# Notebook: a nanobody against a Paraburkholderia methyltransferase family protein

Target, a methyltransferase family protein from Paraburkholderia (possibly one domain of it): MSTDKHWEKWGKTSPYYGVVSWPEFKEPELSTDAKQQFFEGGELYVSGMFNAIHRHLNPEFRADWAADFGCGVGRLIMPLSRRVKSAVGIDVSPSMLEEAARNVTREGIRNVEFVLSNDALTDLHGMFDLINSYIVFQHIPVERGMKLAEALLSHLSPGGIAVLHFTYDCNATRLTHTISWTRDHFAPAHWLANLARGRPMLEPTMQMNAYNVNRLLGLFRRCGIEKLHAEFTDHGAHGIQFFLLKAGAAQ

Starting nanobody, numbered sequentially along the chain: EVQLVESGGGTVQPGGSLRLSCEVSGTGFILLRFGWDRQAPGKQRELVATIYRNGFTSYADSVKGRFAISRDKDKNTVYLEMNNLKPEDTAVYYCDVIYLSDPKKRSPLSWGQGTQVTVSS

A model of the two together, with the target as the first chain:
């Protein structure tokens, strides 16, 4: 079953739940407080991302042109847009992009555009100083995801930085591991245990794909990445976030 | 560099309609995204409508259902159809664009000079 079909289903019915699987985001009509909390989390991520870049790769890094692959309803592209001259949101779901467009307009954000994703990113134009993708590749079959990561990195400017998140291991009992992590890290963990009796959260509508790290490193080197910083993440699976510095132009 | 020229403003009574136009001229560019903003006296600029290259549109809550943005690809022109106009819609209306001047160079926002819309009883 196509990952694009599953994401479009969530975009049409529960766009916020498809991005963050908390119960309060499952309803098509979110309260103002739930939306605010959701977007405040995006601001924290973007701040942390720039702090990590400055600390580990380039303390003077600045980006004029940014892209967010798998932007969903715009949770991360909106805080990104406030730090750059122009940002591009990329997603496979037209319904997610429509909601993202509503969100950026509501916030008066003018420097964002949106692109529908395909396997070759043929509608993505220009080069970017910063490319972000967070909790996206784990929902993409590995061979397709490797091609998409390569296509994204081909749009990375010399001296640019890509921040790409992957899942590297989900071979422990997938069901037990996902349930345990969810209970440990989400406030409604007890209601998730109750839902497990009905099992809507255990169904593979959001497939989890583990990537081979050696293959990723090979891909990054072929794409001209010269420095790497990595951080583990624990968001329902064994995750890793790569901060990738592309070799600069000549001296 | 692109140039943006707004037209179609004027004075109408409440409940009236206007069609604003924004013509984009210049050479060697790819248009990415268009927006319409407005600024009433003493207020901050408000983004009221957006059309993206993929055809998606979005609107501020204050104009949703009354305004419609559209694009004529053959003429490099963007329109704002404004219906059921209210005194609160009185403002200078500006169009803006994001574009590529070559395959590797993005421009930030470019702005037009604006066109006045006045809704008066």
């Amino acid at each position: 079953m196509s990952t694009d079909k599953h994401w479009e289903k969530w975009g049409k019915t529960s766009p916020y739940y498809g991005v963050v699987s908390w119960p309060e985001f499952k309803e098509p009509e979110l309260s103002t407080d739930a939306k605010q909390q959701f977007f405040e989390g995006g601001e924290l991520y973007v701040s942390g991302m720039f702090n990590a870049i400055h600390r580990h790769l380039n303390p003077e890094f600045r980006a004029d042109w940014a892209a967010d692959f798998g932007c969903g309803v715009g949770r991360l592209i909106m805080p990104l847009s406030r730090r750059v001259k122009s940002a591009v949101g990329i997603d496979v779901s037209p319904s997610m992009l429509e909601e993202a467009a509503r969100n950026v307009t509501r916030e008066g954000i003018r420097n964002v555009e949106f692109v529908l994703s395909n396997d070759a990113l043929t509608d993505l134009h220009g080069m970017f100083d910063l490319i972000n993708s967070y909790i996206v590749f784990q929902h993409i079959p590995v061979e397709r995801g490797m091609k998409l990561a390569e296509a994204l990195l081909s749009h990375l400017s010399p001296g640019g930085i890509a921040v790409l998140h992957f899942t590297y291991d989900c071979n422990a009992t997938r069901l037990t591991h996902t349930i345990s992590w969810t209970r440990d890290h989400f406030a409604p963990a007890h209601w998730l245990a109750n839902l497990a009796r009905g099992r809507p959260m255990l169904e593979p509508t959001m497939q989890m794909n583990a990537y081979n790290v050696n293959r990723l490193l090979g891909l990054f080197r072929r794409c001209g990445i010269e420095k790497l910083h990595a951080e583990f993440t624990d968001h329902g699976a064994h995750g890793i976030q790569f901060f990738l510095l592309k070799a600069g132009a000549a001296q | 560099e692109v140039q943006l020229v707004e037209s179609g403003g004027g004075t109408v009574q409440p409940g009236g309609s206007l069609r604003l136009s924004c013509e984009v001229s210049g050479t060697g560019f790819i248009l990415l995204r268009f927006g319409w903003d407005r600024q009433a006296p003493g207020k901050q600029r408000e983004l009221v409508a957006t059309i993206y290259r993929n055809g998606f549109t979005s609107y501020a809550d204050s104009v949703k259902g009354r305004f419609a943005i559209s694009r004529d690809k053959d003429k490099n022109t963007v329109y704002l159809e404004m219906n059921n106009l209210k005194p609160e819609d009185t403002a200078v209306y500006y169009c803006d664009v994001i574009y590529l001047s070559d395959p590797k160079k993005r421009s930030p926002l470019s702005w037009g000079q604006g066109t006045q819309v006045t809704v008066s009883s």

Nobody has made or tested any nanobody described here; the structures, and the effects on binding, are all computed.

## CDR1 and CDR2

Step 1 combined Arg33Tyr in CDR1 with Tyr52Trp and Phe56Tyr in CDR2. Together they were predicted to be very harmful, so the starting design stayed the best design so far. There, the side chain of Arg33 hydrogen-bonded to the backbone of the target's Arg110 and lay against that residue. Tyr52 rested on the target's Ala101, Glu113 and Phe114, and Phe56 on Pro94, Leu97 and Glu98. The model of the triple mutant was too uncertain to show what replaced these contacts. Tyrosine lacks arginine's charge and reach, which may be part of the cost, but the three mutations cannot be separated.

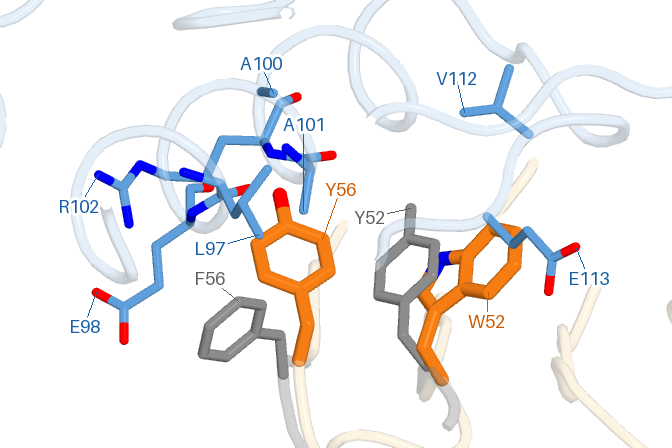
Tyr52Trp and Phe56Tyr laid onto the earlier design's pose, with the old side chains in gray, the new ones in orange and target residues, including Leu97, Glu98, Ala101 and Glu113, in blue. The close-ups each come from a single predicted structure, whose polar contacts are dashed; the discussion ignores those that don't recur across predictions.

Step 2 stayed within CDR2, with Arg53Tyr + Phe56Leu + Ser58Asp. This set was expected to reduce affinity severely, and it was not kept. In the best design so far, Arg53 only grazed the target's His125, while Ser58 touched Ala101 and hydrogen-bonded to Thr105. No reliable contacts could be read for the mutant. One possible problem is Asp58, which puts a negative charge where a small neutral side chain had been sitting against alanine and threonine.

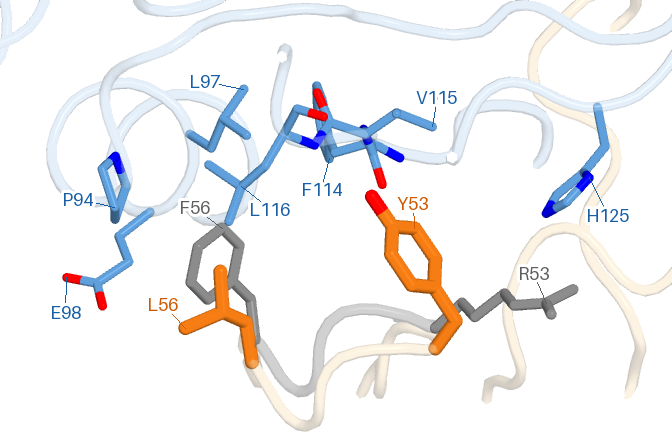
Arg53Tyr and Phe56Leu laid onto the earlier design's pose, near the target's Pro94, Leu97, Glu98, Phe114 and His125.

Step 3 brought together Arg33Tyr in CDR1, Ser58Asn in CDR2 and Lys104Arg in CDR3. The combination was expected to hurt binding badly, leaving the starting design in place. Before the change, Lys104 lay against the target's Met127, and Arg33 and Ser58 made the contacts already described. The mutant's pose was again too uncertain to interpret. Asparagine is larger than serine and may have crowded the helix, though nothing here isolates it from the other two mutations.

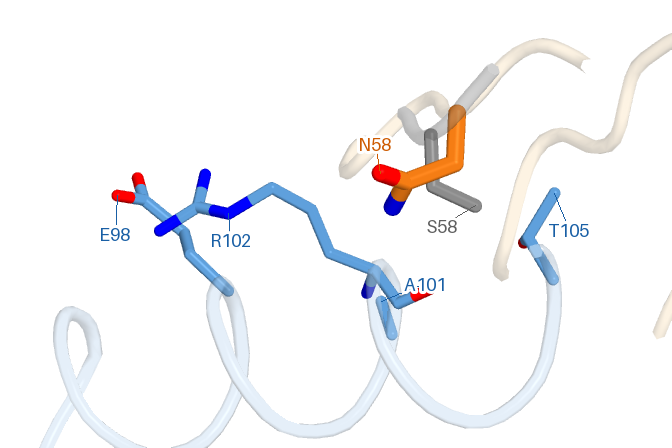
Ser58Asn, with the target's Glu98, Ala101, Arg102 and Thr105.

Step 4 joined Ser58Ala in CDR2 to Leu100Arg and Lys104Asn in CDR3. This trio was predicted to be helpful, and it became the best design so far. Ala58 gave up serine's hydrogen bond but lay against the target's Ala101, Arg102 and Thr105, while the binder's Thr50 gained a hydrogen bond to Thr105. Arg100 kept leucine's contact with His125. Asn104 still touched Met127 and added a backbone-to-backbone hydrogen bond with it. Elsewhere, the binder's Lys105 reached Trp65 and its Arg106 reached Ser86, while the backbone of Arg45 lost its hydrogen bond to the target's Arg110. A small, nonpolar residue at 58 plausibly suits this part of the helix, but the gain belongs to the set.

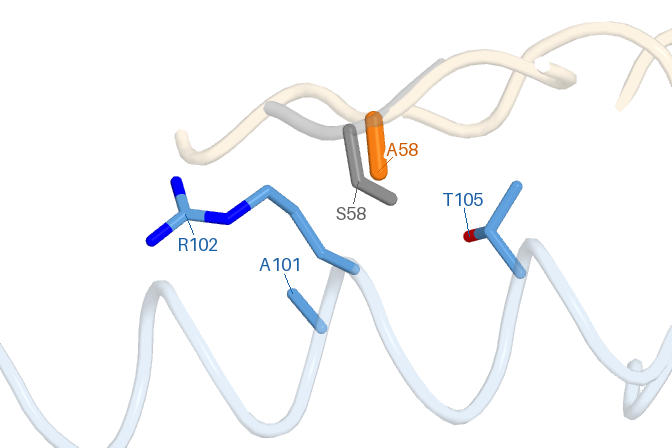
Ser58Ala, with the target's Ala101, Arg102 and Thr105.

## The CDR3 loop

Step 5 made a single CDR3 mutation, Arg100Asp. It was predicted to be harmless, with no real change in either direction, and Arg100 was retained. The arginine had rested against the target's His125, which the shorter aspartate only brushed. Nearby, the binder's Arg106 exchanged contact with Phe128 for contact with Glu113. The contact with His125 probably contributed little at this stage, since losing most of it cost nothing noticeable.

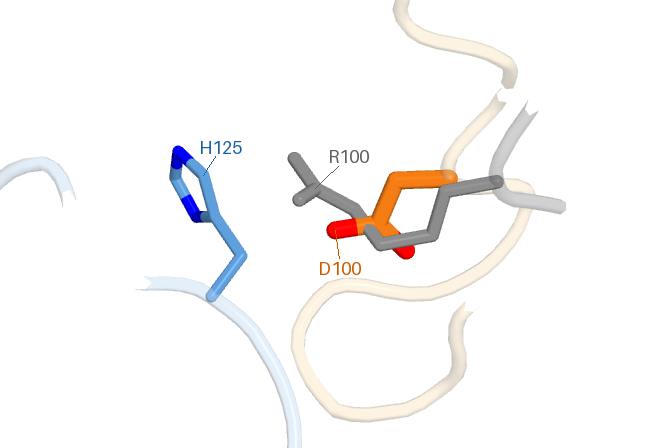
Arg100Asp, beside the target's His125.

Step 6 paired Leu32Trp in CDR1 with Asn104Arg in CDR3. The pair was expected to reduce affinity severely and was set aside. Leu32 had touched the target's Glu113; Trp32 kept that contact and added His125. Arg104 preserved the backbone hydrogen bond with Met127 but lost the packing against it. The binder's Lys105 also let go of Trp65, and its Arg106 of Ser86. Tryptophan's bulk may have disturbed neighbouring CDR3 contacts, although Asn104Arg could equally be involved.

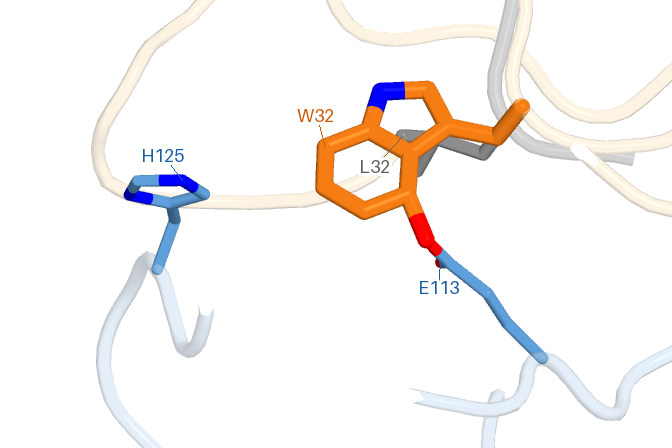
Leu32Trp, with the target's Glu113 and His125.

Step 7 tried Arg100Gln + Asn104Trp, both in CDR3. The two were predicted to be harmful, so the design from step 4 remained the best design so far. Gln100 made only slight contact with the target's His125 and Gly126, where arginine had rested more firmly on His125. Trp104 kept both the backbone hydrogen bond and the packing with Met127. The binder's Arg106 lost its contact with Ser86. These changes are modest and do not clearly explain the result.

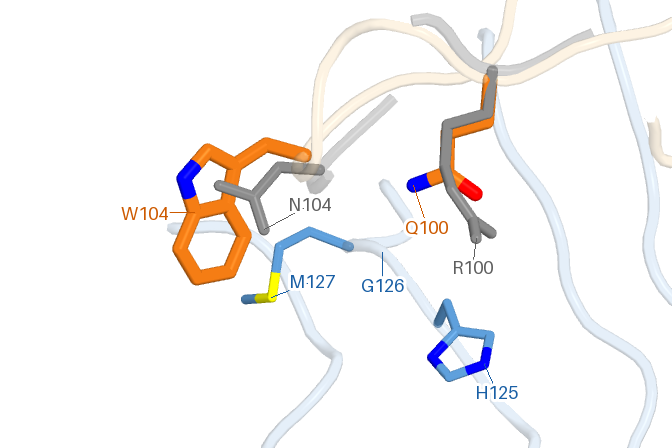
Asn104Trp and Arg100Gln, with the target's His125, Gly126 and Met127.

Step 8 tested Arg106Pro alone, late in CDR3. It was expected to enhance affinity, and Pro106 was carried forward. The binder's arginine had formed a salt bridge with the target's Glu113 and lain against Trp65, Ser86, Val88 and Phe128. Proline gave up that salt bridge, kept Trp65, and came into contact with Asp64 and Lys85. A compact, nonpolar ring may simply suit the surface around Trp65 better than a long charged chain.

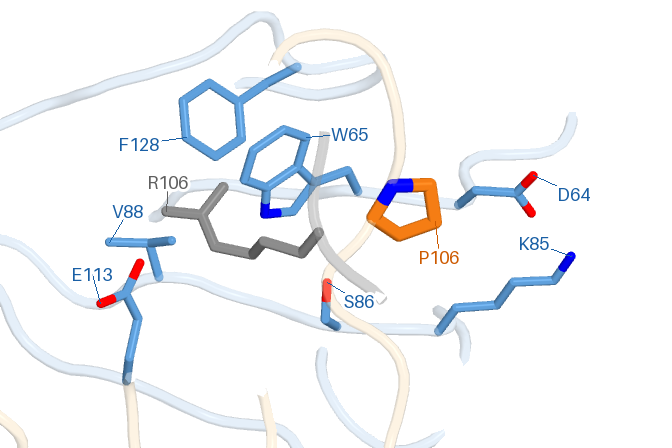
Arg106Pro, among the target's Asp64, Trp65, Lys85, Ser86 and Glu113.

Step 9 combined Ile98Leu and Lys105Ala, again in CDR3. The pair was expected to help, and both mutations were kept in the new best design so far. Ile98 had touched the target's Asn111; Leu98 held that contact and added Val112. At 105, lysine and alanine alike only skimmed Trp65. Two salt bridges also appeared: the binder's Asp61, in the framework, with the target's Arg106, and the binder's Arg100 with the target's Glu113. The extra nonpolar contact at 98 and the new charge pairs offer a plausible reason, but the two mutations were not tested apart.

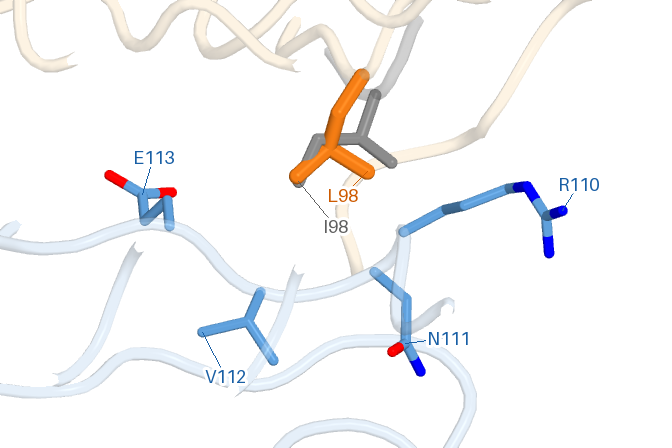
Ile98Leu, with the target's Arg110, Asn111, Val112 and Glu113.

## The three loops revisited

Step 10 returned to CDR2 with Phe56Ile alone. The mutation was predicted to be harmless, making no appreciable difference, and Phe56 stayed. Isoleucine kept phenylalanine's contacts with the target's Leu97 and Glu98 but lost Pro94, while the binder's Ala58 regained contact with Ala101. Both side chains are bulky and nonpolar, which may be what this spot mainly asks for.

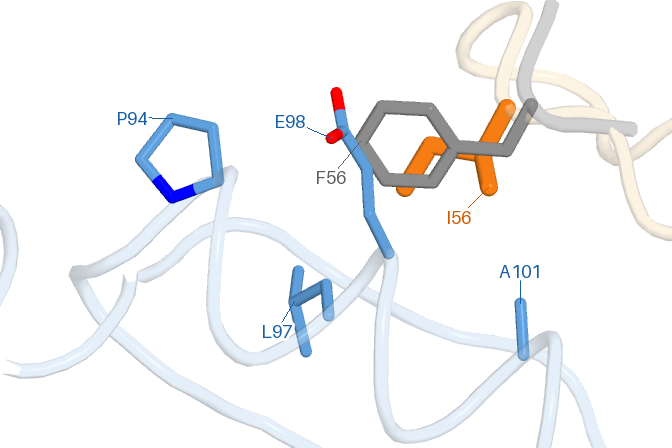
Phe56Ile, with the target's Pro94, Leu97, Glu98 and Ala101.

Step 11 put Arg33Ser in CDR1 together with Pro103Glu and Pro106Glu in CDR3. The set was expected to hurt, and none of it was carried forward. The whole pose shifted. Ser33 hydrogen-bonded to the target's Glu113 instead of holding Arg110, and Glu103 lay against Gly126. Glu106 lost proline's contacts with Asp64, Trp65 and Lys85. The binder's Leu32 lost Glu113, and Leu98 lost both Asn111 and Val112. New contacts from Tyr52, Arg53 and Ala58 evidently did not compensate in the prediction. Swapping nonpolar proline for a charged residue beside Trp65 may have contributed.

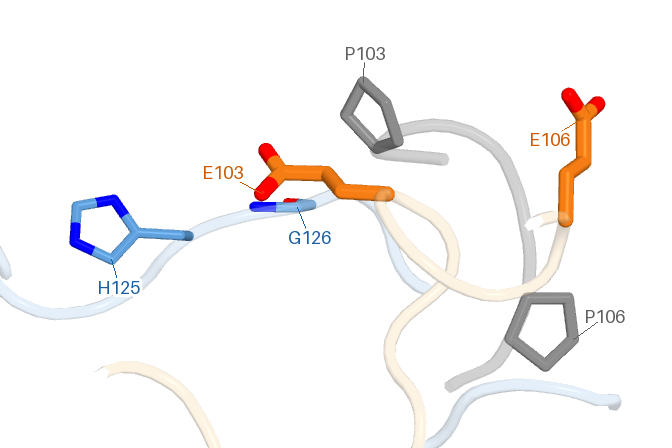
Pro106Glu and Pro103Glu, with the old binder laid onto the new pose, near the target's His125 and Gly126.

Step 12 consisted of Leu32Tyr in CDR1 with Asp96Gly and Arg100Trp in CDR3. Together these were predicted to be very harmful, so the design from step 9 stood. Tyr32 kept the contact with the target's Glu113, and Asp96 had only grazed Arg110 before glycine removed even that. Trp100 touched Trp65, His125 and Gly126, but being uncharged it could not keep arginine's salt bridge with Glu113. The binder's Asp61 also lost its salt bridge with the target's Arg106. Losing two charge pairs is a likely part of the cost.

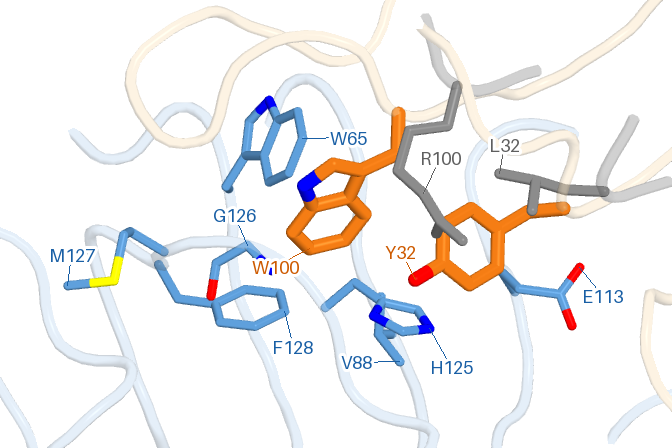
Arg100Trp and Leu32Tyr, with the target's Trp65, Glu113, His125 and Gly126.

Step 13 changed one CDR2 residue, Tyr52Gly. It was expected to reduce affinity plainly, and Tyr52 was kept. Tyrosine had rested on the target's Ala101 and Phe114; glycine, with no side chain, made no lasting contact. The loss of an aromatic surface against these nonpolar residues is the simplest explanation.

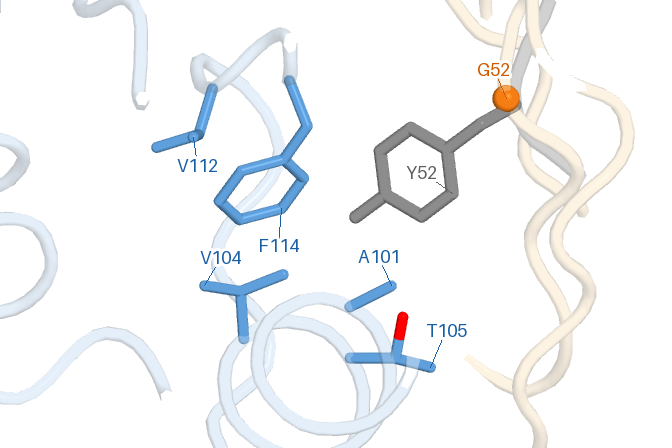
Tyr52Gly, with the target's Ala101, Val104, Thr105, Val112 and Phe114.

Step 14 paired Leu32Arg in CDR1 with Asp102Ser in CDR3. The pair was predicted to be harmful and was not adopted. Arg32 kept leucine's contact with the target's Glu113 and added a salt bridge, yet the binder's Arg100 lost His125 and Thr50 lost its packing against Thr105. Residue 102 had no steady contact either before or after. A second arginine drawn to the same glutamate may have been redundant, or unfavourable beside Arg100.

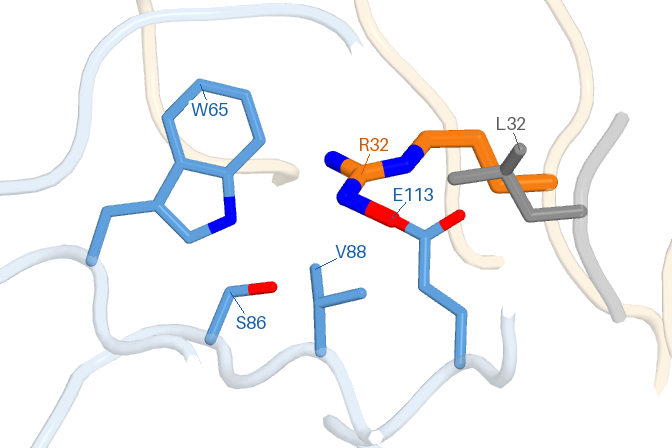
Leu32Arg, with the target's Trp65, Ser86, Val88 and Glu113.

## The resulting complex

The overall best was the design from step 9, which carries Ser58Ala, Ile98Leu, Leu100Arg, Lys104Asn, Lys105Ala and Arg106Pro. It is predicted to bind far better than the starting nanobody, and its modelled interface is confident.

Final nanobody: EVQLVESGGGTVQPGGSLRLSCEVSGTGFILLRFGWDRQAPGKQRELVATIYRNGFTAYADSVKGRFAISRDKDKNTVYLEMNNLKPEDTAVYYCDVLYRSDPNAPSPLSWGQGTQVTVSS

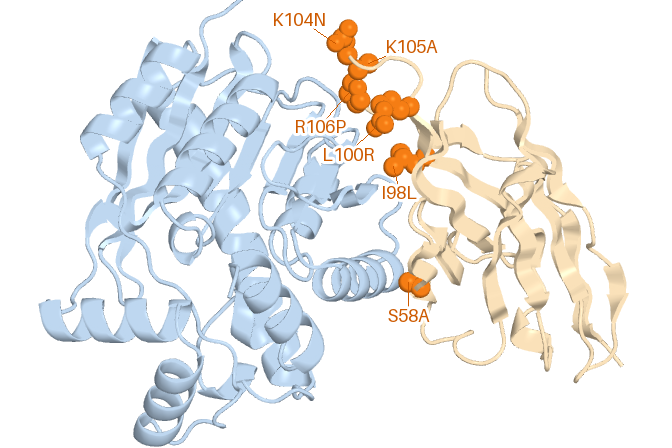
The whole final complex, with the target in pale blue, the binder in pale orange and the side chains that differ from the start as orange spheres.

## What this target wants from a binder

On the target's helices, the predictions favor an aromatic residue at binder position 52 and a bulky nonpolar one at 56, where phenylalanine and isoleucine came out equal. Small, nonpolar alanine is favored at 58; aspartate and asparagine appeared there only in harmful sets.

Around the target's Arg110, the predictions favor keeping Arg33, since tyrosine and serine both came in sets expected to hurt. Asp37, Leu47, Leu109 and Trp111 also meet Arg110 but were never varied.

In CDR3, proline at 106 has the clearest support, because it was tested alone. Leucine at 98 looks suitable against Asn111 and Val112. Arginine at 100 is worth keeping for its salt bridge with Glu113, although aspartate was harmless there before that bridge formed. Asparagine at 104 is a reasonable choice, with less certainty.

The predictions advise against replacing Leu32: tryptophan, tyrosine and arginine all came in harmful sets, even when they added contacts. More contacts, or one more salt bridge, did not reliably mean stronger predicted binding.